The chemical problem at this site is how to cover hydrophobic side chains on a set of β-strands while accommodating the aspartate-rich loops around them. Burying nonpolar surface is generally favorable, but taking water away from a carboxylate is costly unless it gets a polar partner in return. The target is MinC from Bacillota, a protein that helps determine where the division septum forms, and the binder is a 72-residue miniprotein.

Target sequence: MTRETVNNSSSTKPSVDSGFPIELEGLVDDNTILVQRTLRSGQSICHDGNVVVMGDVNPGAEIVAAGNIIVMGALRGVVHAGAQGDNDALVLAFRLRPTQLRIANHITRPPEEEESDPDYPEVARIKNDVVTIETFNAQMK

Starting binder sequence: SSSDLYEFVFDENLEEKFEEVLKNGKFILSYTDEDKDMTVEIYKGTDEEGEYLFIYLRRKGKDFYFFLRRRR

A model of the two together, with the target as the first chain:
């Protein structure tokens, strides 16, 4: 299998050049939206599925997702995963420092002090009815 | 909720699963951010357990695998 955009017969990829004409929400499957940019203050996304951000989520930005939220950078905004009551939804980021984090009907604020290794993502999920934050790795259960 | 949602799958050897995904899955996109030393590849497919979304991330020399399975 070649690593080409499936929607075209050519080698075309989503446009990501040095000038950052970022491909926005262009490749949505049934339940997942792909945000190929950083979300900045005043920007928000509300989606009836998963949201994957291939950048940062800055303070003042907001994501509300019925499913999971995956941020491939620093998450500093407001996020709500499992927004329709899905307690199995999770929030993942390489630096999990949200202004406010909510999963289904559980709200929390992360610790103020920085403790994580910035080279590994962190995951927030509900375990035993409590929002738990832990380092993501391949052996998670 | 009326939407079909994906959920993370943690109890698999994801490196081995990625080999299967490369063989049998559908490549969706590749995204590269050189300033963050980051490459993302996204695949979709169907196996005996159903539909899935597989995300491969290489960042600062490390590999990460996110495997999500669509609920029914």
């Amino acid at each position: 299998m070649t690593r080409e955009t499936v929607n075209n017969s050519s080698s075309t990829k989503p446009s990501v050049d040095s000038g950052f004409p970022i491909e926005l929400e262009g490749l949505v499957d049934d339940n997942t939206i792909l945000v190929q940019r950083t979300l900045r203050s005043g920007q928000s996304i509300c989606h009836d599925g998963n949201v994957v951000v291939m950048g940062d989520v800055n303070p003042g930005a907001e994501i509300v997702a019925a499913g999971n939220i995956i941020v491939m950078g620093a998450l500093r905004g407001v996020v709500h995963a499992g927004a329709q009551g899905d307690n199995d939804a999770l929030v993942l980021a390489f630096r999990l420092r949200p202004t406010q984090l909510r999963i289904a009907n559980h709200i929390t604020r992360p610790p103020e002090e920085e403790e994580s290794d910035p080279d590994y993502p962190e995951v927030a999920r509900i375990k035993n009815d409590v929002v738990t934050i832990e380092t993501f790795n391949a052996q998670m259960k | 909720s009326s939407s079909d949602l994906y959920e993370f799958v943690f109890d698999e050897n994801l490196e081995e699963k990625f080999e299967e995904v490369l063989k049998n899955g559908k490549f969706i996109l590749s995204y590269t951010d050189e300033d963050k030393d980051m490459t993302v590849e996204i695949y979709k497919g169907t196996d005996e357990e159903g539909e899935y979304l597989f995300i491969y991330l290489r960042r600062k020399g490390k590999d990460f695998y996110f495997f999500l399975r669509r609920r029914r």

However plausible they look, all the structures and binding effects here are computed, not measured. Every edit is in the binder, and each variant is built on and compared with the incumbent, the best design so far.

The first variant has methionine in place of Glu41, a third-strand residue with no steady target contact. The edit is predicted to strongly disfavor binding, so the starting design remains the incumbent. Methionine finds no partner on the target either, and the contacts leave the loss unexplained.

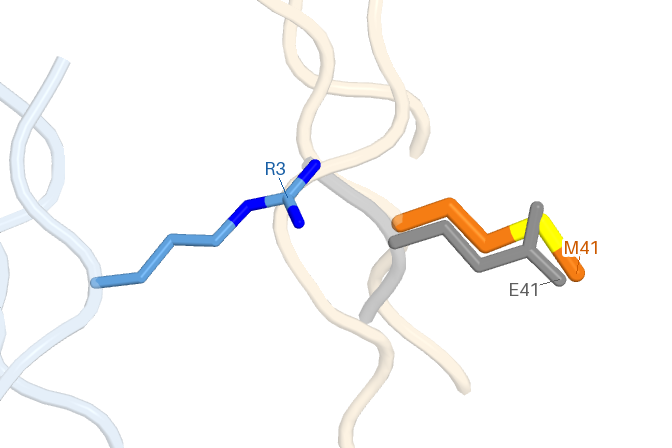
Methionine in place of binder Glu41 near target Arg3, with the old side chain gray, the new one orange and the target's residues blue. Each close-up shows one of several predicted models, with close polar atoms joined by dashes; the text goes by what most predictions agree on, which may be fewer bonds.

Next comes tryptophan in place of Gly25, which sits in a loop and has no lasting contact with the target. As far as predicted binding goes, this is highly detrimental. The indole makes no steady contact, and binder Glu7 moves away from the like charge of target Asp88, which should hardly hurt. The loop may need a backbone shape that glycine adopts most easily.

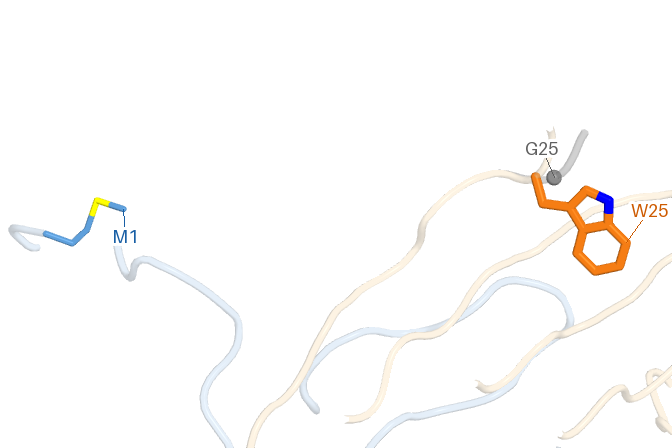
Tryptophan in place of binder Gly25, with target Met1.

The same loop position is then tried with arginine in place of Gly25. Assuming the binder acquires this edit, the complex is expected to be less stable. Arginine stays clear of the target, although binder Leu57 picks up target Met72. Two very different side chains both fare worse than glycine, which fits a backbone preference.

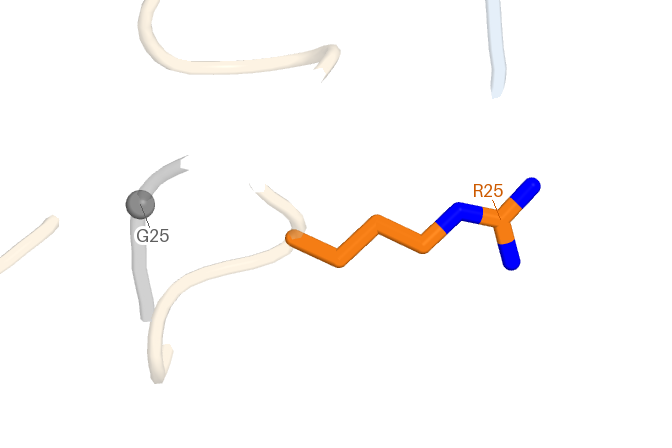
Arginine in place of binder Gly25, with the old binder laid onto the new pose and no target residue close enough to draw.

On the second strand, a variant puts leucine in place of Phe27, which has no steady target partner. Under this edit, the modelled interface becomes much weaker. Leucine has no such partner either, so any explanation is indirect: the ring may support the binder's own fold in a way that a smaller aliphatic group cannot.

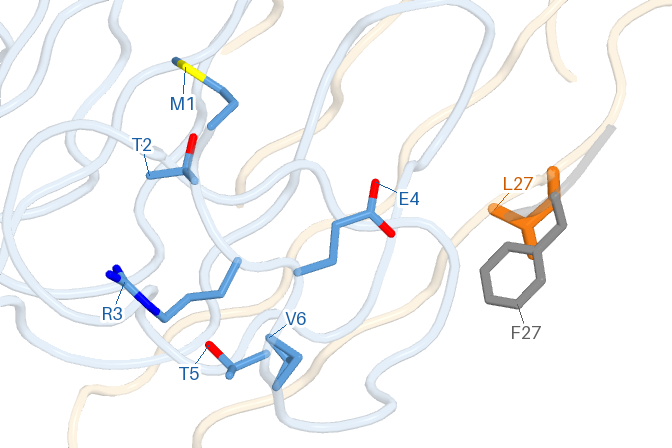
Leucine in place of binder Phe27, with target Met1 through Val6.

Now take glutamine in place of Leu57, a fourth-strand residue that rests against target Phe94. The predicted effect on affinity is detrimental. Glutamine gives up Phe94 and hydrogen-bonds to the backbone of target Met72. The pose shifts, bringing binder Val40 and Ile55 onto Met72 and binder Leu68 onto target Ile70. These additions apparently do not repay putting a polar amide in a hydrophobic patch.

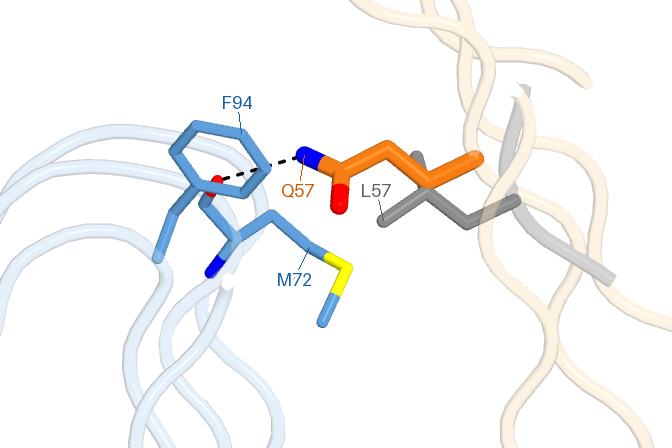
Glutamine in place of binder Leu57, with target Met72 and Phe94.

Another variant has threonine in place of Met38, which lies against target Met72 from the third strand. The computed binding call is a large loss. Threonine makes no steady target contact, and binder Leu57 takes up Met72 without rescuing the design. A short, partly polar side chain probably lacks the reach that methionine supplies.

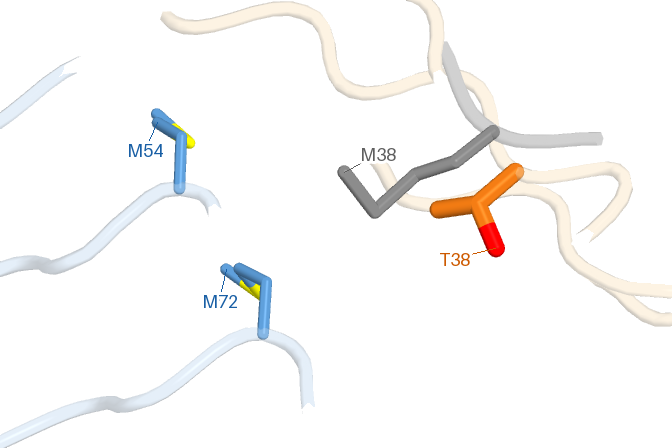
Threonine in place of binder Met38, with target Met54 and Met72.

Two edits then come together, leucine in place of Phe27 and lysine in place of Glu41, neither at a position in steady contact with the target. The pair is predicted to disfavor binding heavily. Neither new residue engages the target, and binder Phe10 loses target Met140. Since the leucine is already costly alone, this says little about the lysine.

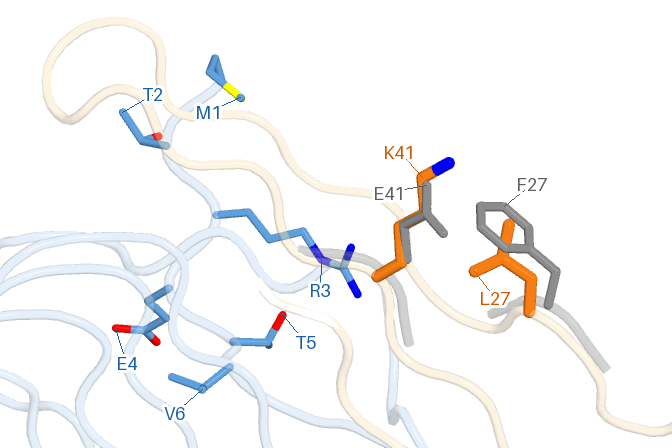
Leucine in place of binder Phe27 and lysine in place of Glu41, with target Met1 through Val6.

A different pairing combines leucine in place of the noncontacting Phe27 with proline in place of Ser3, a loop residue that grazes target Asn31 and Asp48. For predicted binding, the combination is very detrimental. Proline drops those light contacts, leucine makes none, and binder Tyr31 comes off target Gln36. Here too the leucine could account for the result, so proline cannot be judged separately.

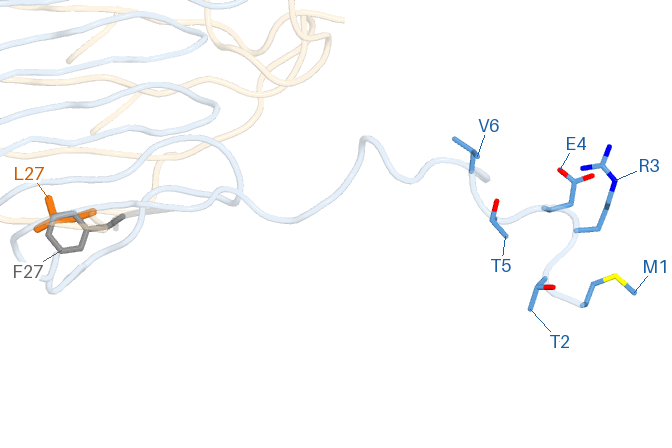
Leucine in place of binder Phe27, with target Met1 through Val6.

Back on the third strand, consider serine in place of Tyr43, which has no persistent target contact. With this edit, the complex is expected to be far less stable. Serine makes no contact of its own, yet the binder adopts a different pose. Removing a large aromatic side chain may disturb the internal packing that shapes the binding face.

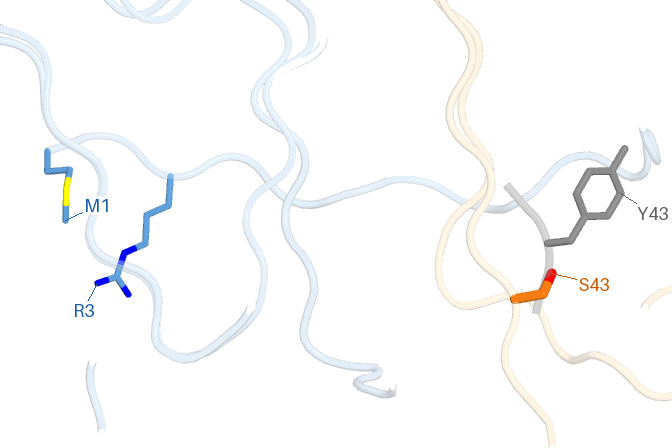
Serine in place of binder Tyr43, with target Met1 and Arg3.

The next variant has tyrosine in place of Glu12, a loop residue without a steady partner on the target. The interface is predicted to become weaker. Tyrosine only brushes target Ala138, while binder Leu57 gains target Met72. The contacts offer no clear cause, though a largely exposed ring may be a poor trade for a well-solvated carboxylate.

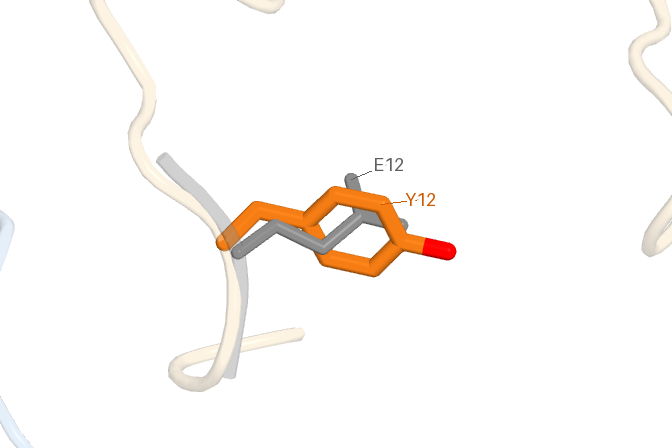
Tyrosine in place of binder Glu12, with no target residue close enough to draw.

Then comes histidine in place of Arg59, which lies on target Phe94 from the fourth strand and hydrogen-bonds to the backbone of target Pro118. The expected effect on affinity is strongly detrimental. Histidine keeps Phe94 but loses the hydrogen bond, and the pose shifts, with binder Arg70 forming a salt bridge to target Asp29. Arginine's length and positive charge may both matter beside this acidic target loop.

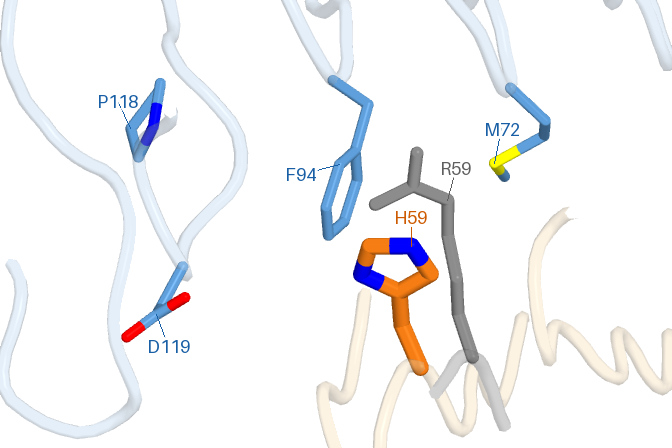
Histidine in place of binder Arg59, with target Met72, Phe94, Pro118 and Asp119.

Position 27, with no steady target contact, is revisited with arginine in place of Phe27. The predicted binding call is a large loss. Arginine also fails to engage the target. With both a smaller hydrophobe and a long cation faring badly, a structural role for the ring is a reasonable inference.

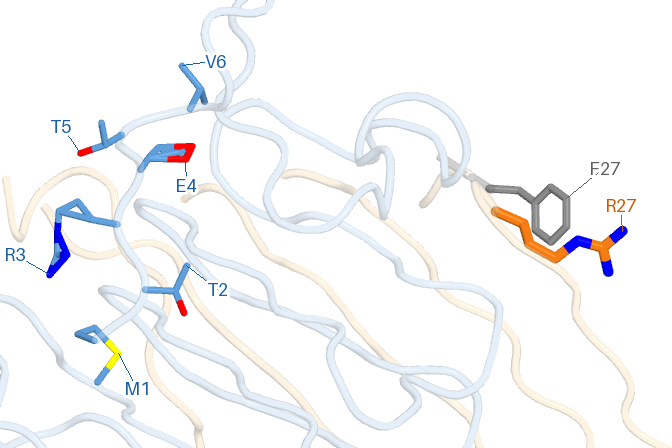
Arginine in place of binder Phe27, with target Met1 through Val6.

At the binder's N-terminus, a variant puts phenylalanine in place of Ser2, a loop residue with no lasting target contact. The edit is predicted to favor binding, and this variant becomes the incumbent. The ring settles against target Gln84, Gly85 and Asp86. Glycine leaves the backbone accessible to a flat side chain, so the gain probably comes from covering surface that serine left unused.

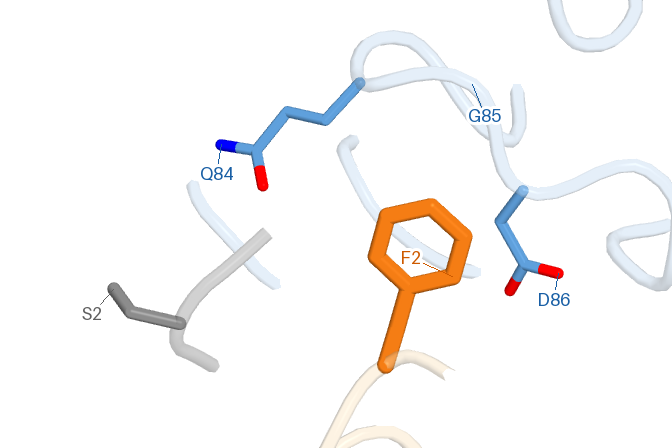
Phenylalanine in place of binder Ser2, with target Gln84, Gly85 and Asp86 and the old binder laid onto the new pose.

With Phe2 carried forward, the next edit is valine in place of Arg59, which in this incumbent rests on target Phe94. As far as computed binding goes, it is severely detrimental. Valine still touches Phe94, but the pose shifts. Binder Leu5, Tyr6 and Phe8 gain target Gly67, Asp29 and Leu92, respectively, while binder Leu5, Phe10 and Ile28 lose target Asp86, Met140 and Val28. As with histidine, touching Phe94 seems insufficient without arginine's reach or charge.

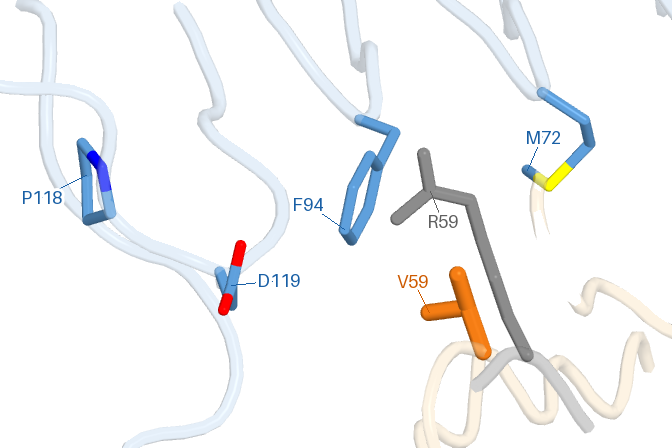
Valine in place of binder Arg59, with target Met72, Phe94, Pro118 and Asp119.

Serine in place of Thr32 removes a methyl group from a second-strand residue that has no steady target contact. Assuming the binder acquires it, the modelled complex is much less stable. Serine makes no steady contact either, so the interface does not explain this. The β-branched threonine may be better at holding the strand in shape.

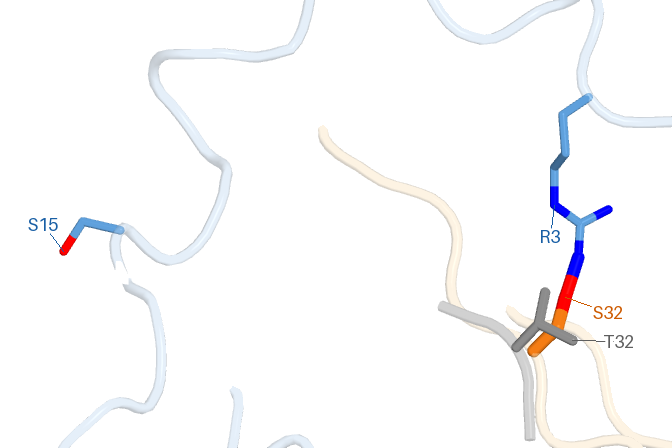
Serine in place of binder Thr32, with target Arg3 and Ser15.

On the first strand, a variant has glycine in place of Asp4, whose backbone hydrogen-bonds to target Asn31. Under this edit, the predicted interface becomes stronger, and the new incumbent carries both Phe2 and Gly4. Glycine only skims Asn31, and binder Leu5 loses target Asp86. However, binder Tyr6 now lies against target Asp29, and binder Arg71 gains a salt bridge to target Asp88. Removing a negative charge near an acidic surface may help, as may the extra backbone freedom.

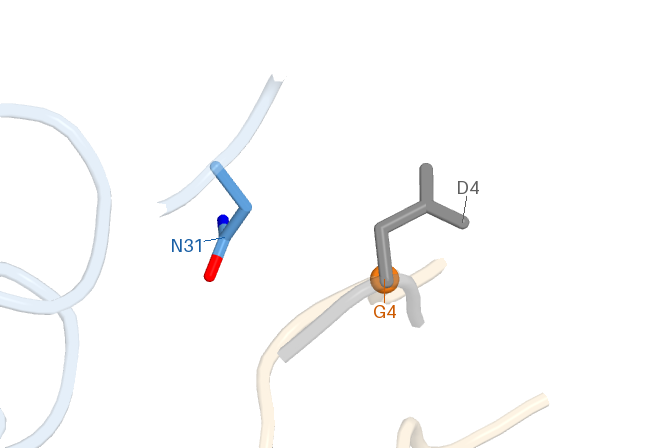
Glycine in place of binder Asp4, with target Asn31.

Next are asparagine in place of Phe8 and leucine in place of Phe10. Phe8, on the first strand, sits against target Asn68, Ile70 and Leu90, while Phe10, in the following loop, covers target Leu90, Phe136, Met140 and Lys141. The predicted effect on affinity is highly detrimental. Asn8 merely grazes target Leu90 and Phe136, and Leu10 is just as tenuous on target Arg125 and Phe136. The pose shifts, with binder Leu68 gaining target Ile70 but binder Leu5 and Tyr6 losing target Ala66 and Asp29. Lost hydrophobic burial is the likely cause, though it cannot be apportioned between the edits.

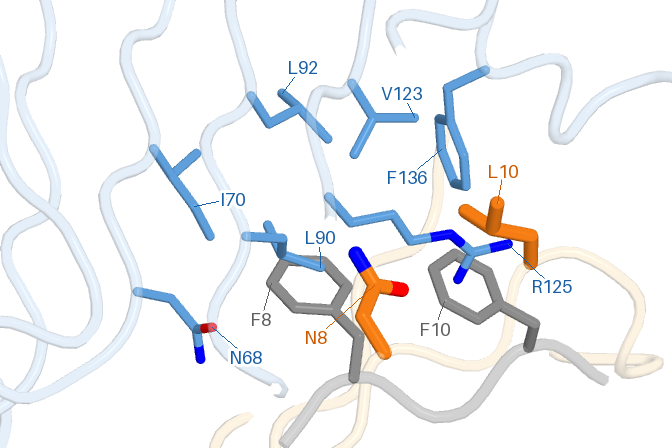
Asparagine in place of binder Phe8 and leucine in place of Phe10, with target Asn68, Ile70, Leu90, Leu92, Val123, Arg125 and Phe136.

Another variant combines lysine in place of Ile28, a second-strand residue touching target Val28, with valine in place of Leu57, which touches target Phe94. The computed binding call is a gain, and both edits enter the incumbent. Lysine keeps Val28, and valine meets both Met72 and Phe94 on the target. Binder Leu5, Tyr6 and Phe8 gain target Asp86, Asn50 and Leu92, respectively, while binder Lys44 and Lys62 lose target Val28 and Tyr120. Valine keeps its position nonpolar, unlike the earlier glutamine, and lysine may suit the acidic surroundings, but neither can be credited alone.

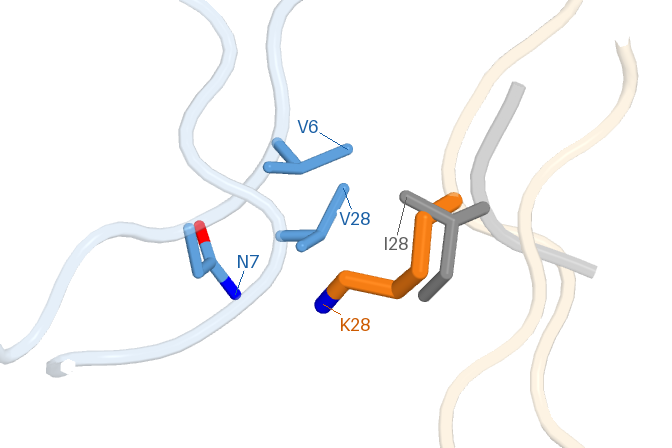
Lysine in place of binder Ile28, with target Val6, Asn7 and Val28.

That variant is the best overall, carrying Phe2, Gly4, Lys28 and Val57. It is predicted to bind far better than the starting design, and its interface is modelled with confidence.

Final binder sequence: SFSGLYEFVFDENLEEKFEEVLKNGKFKLSYTDEDKDMTVEIYKGTDEEGEYLFIYVRRKGKDFYFFLRRRR

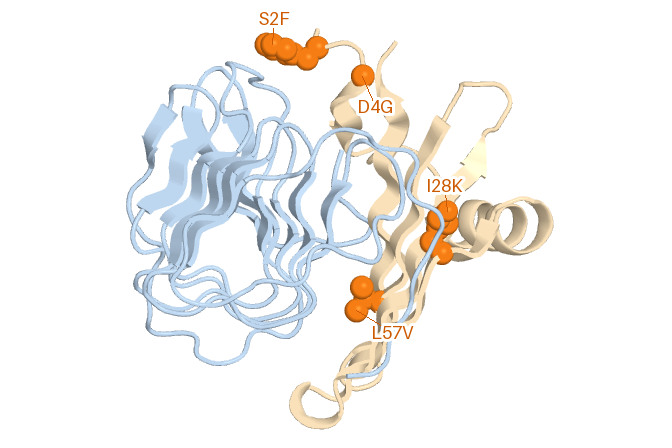
The whole final complex, with the target pale blue, the binder pale orange and the side chains that differ from the start as orange spheres.

For this target, the predictions favor broad hydrophobic coverage. The binder's Phe8 and Phe10 together cover target Ile70, Leu90, Leu92, Phe136 and Met140. A long nonpolar side chain at binder position 38 reaches target Met72, and a nonpolar one at 57 meets target Phe94. Binder Val40, Phe64 and Phe66 extend this surface, although they were never varied. At the edge, an aromatic ring at binder position 2 is favored against the target loop from Gln84 to Asp86.

Around that center, the predictions favor arginine at binder position 59 and glycine over aspartate at 4. The modelled rim is largely cationic, with binder Lys36, Lys44, Lys60 and Arg70 pairing with target Asp56, Asp29, Asp117 and Asp30, respectively, and binder Arg71 with target Asp86 and Asp88.

The predictions argue against polar replacements in the hydrophobic center and against shortening Arg59. They also favor keeping binder Glu12, Gly25, Phe27, Thr32, Glu41 and Tyr43 over the replacements tried, so a residue with no steady target contact should not be assumed free to change.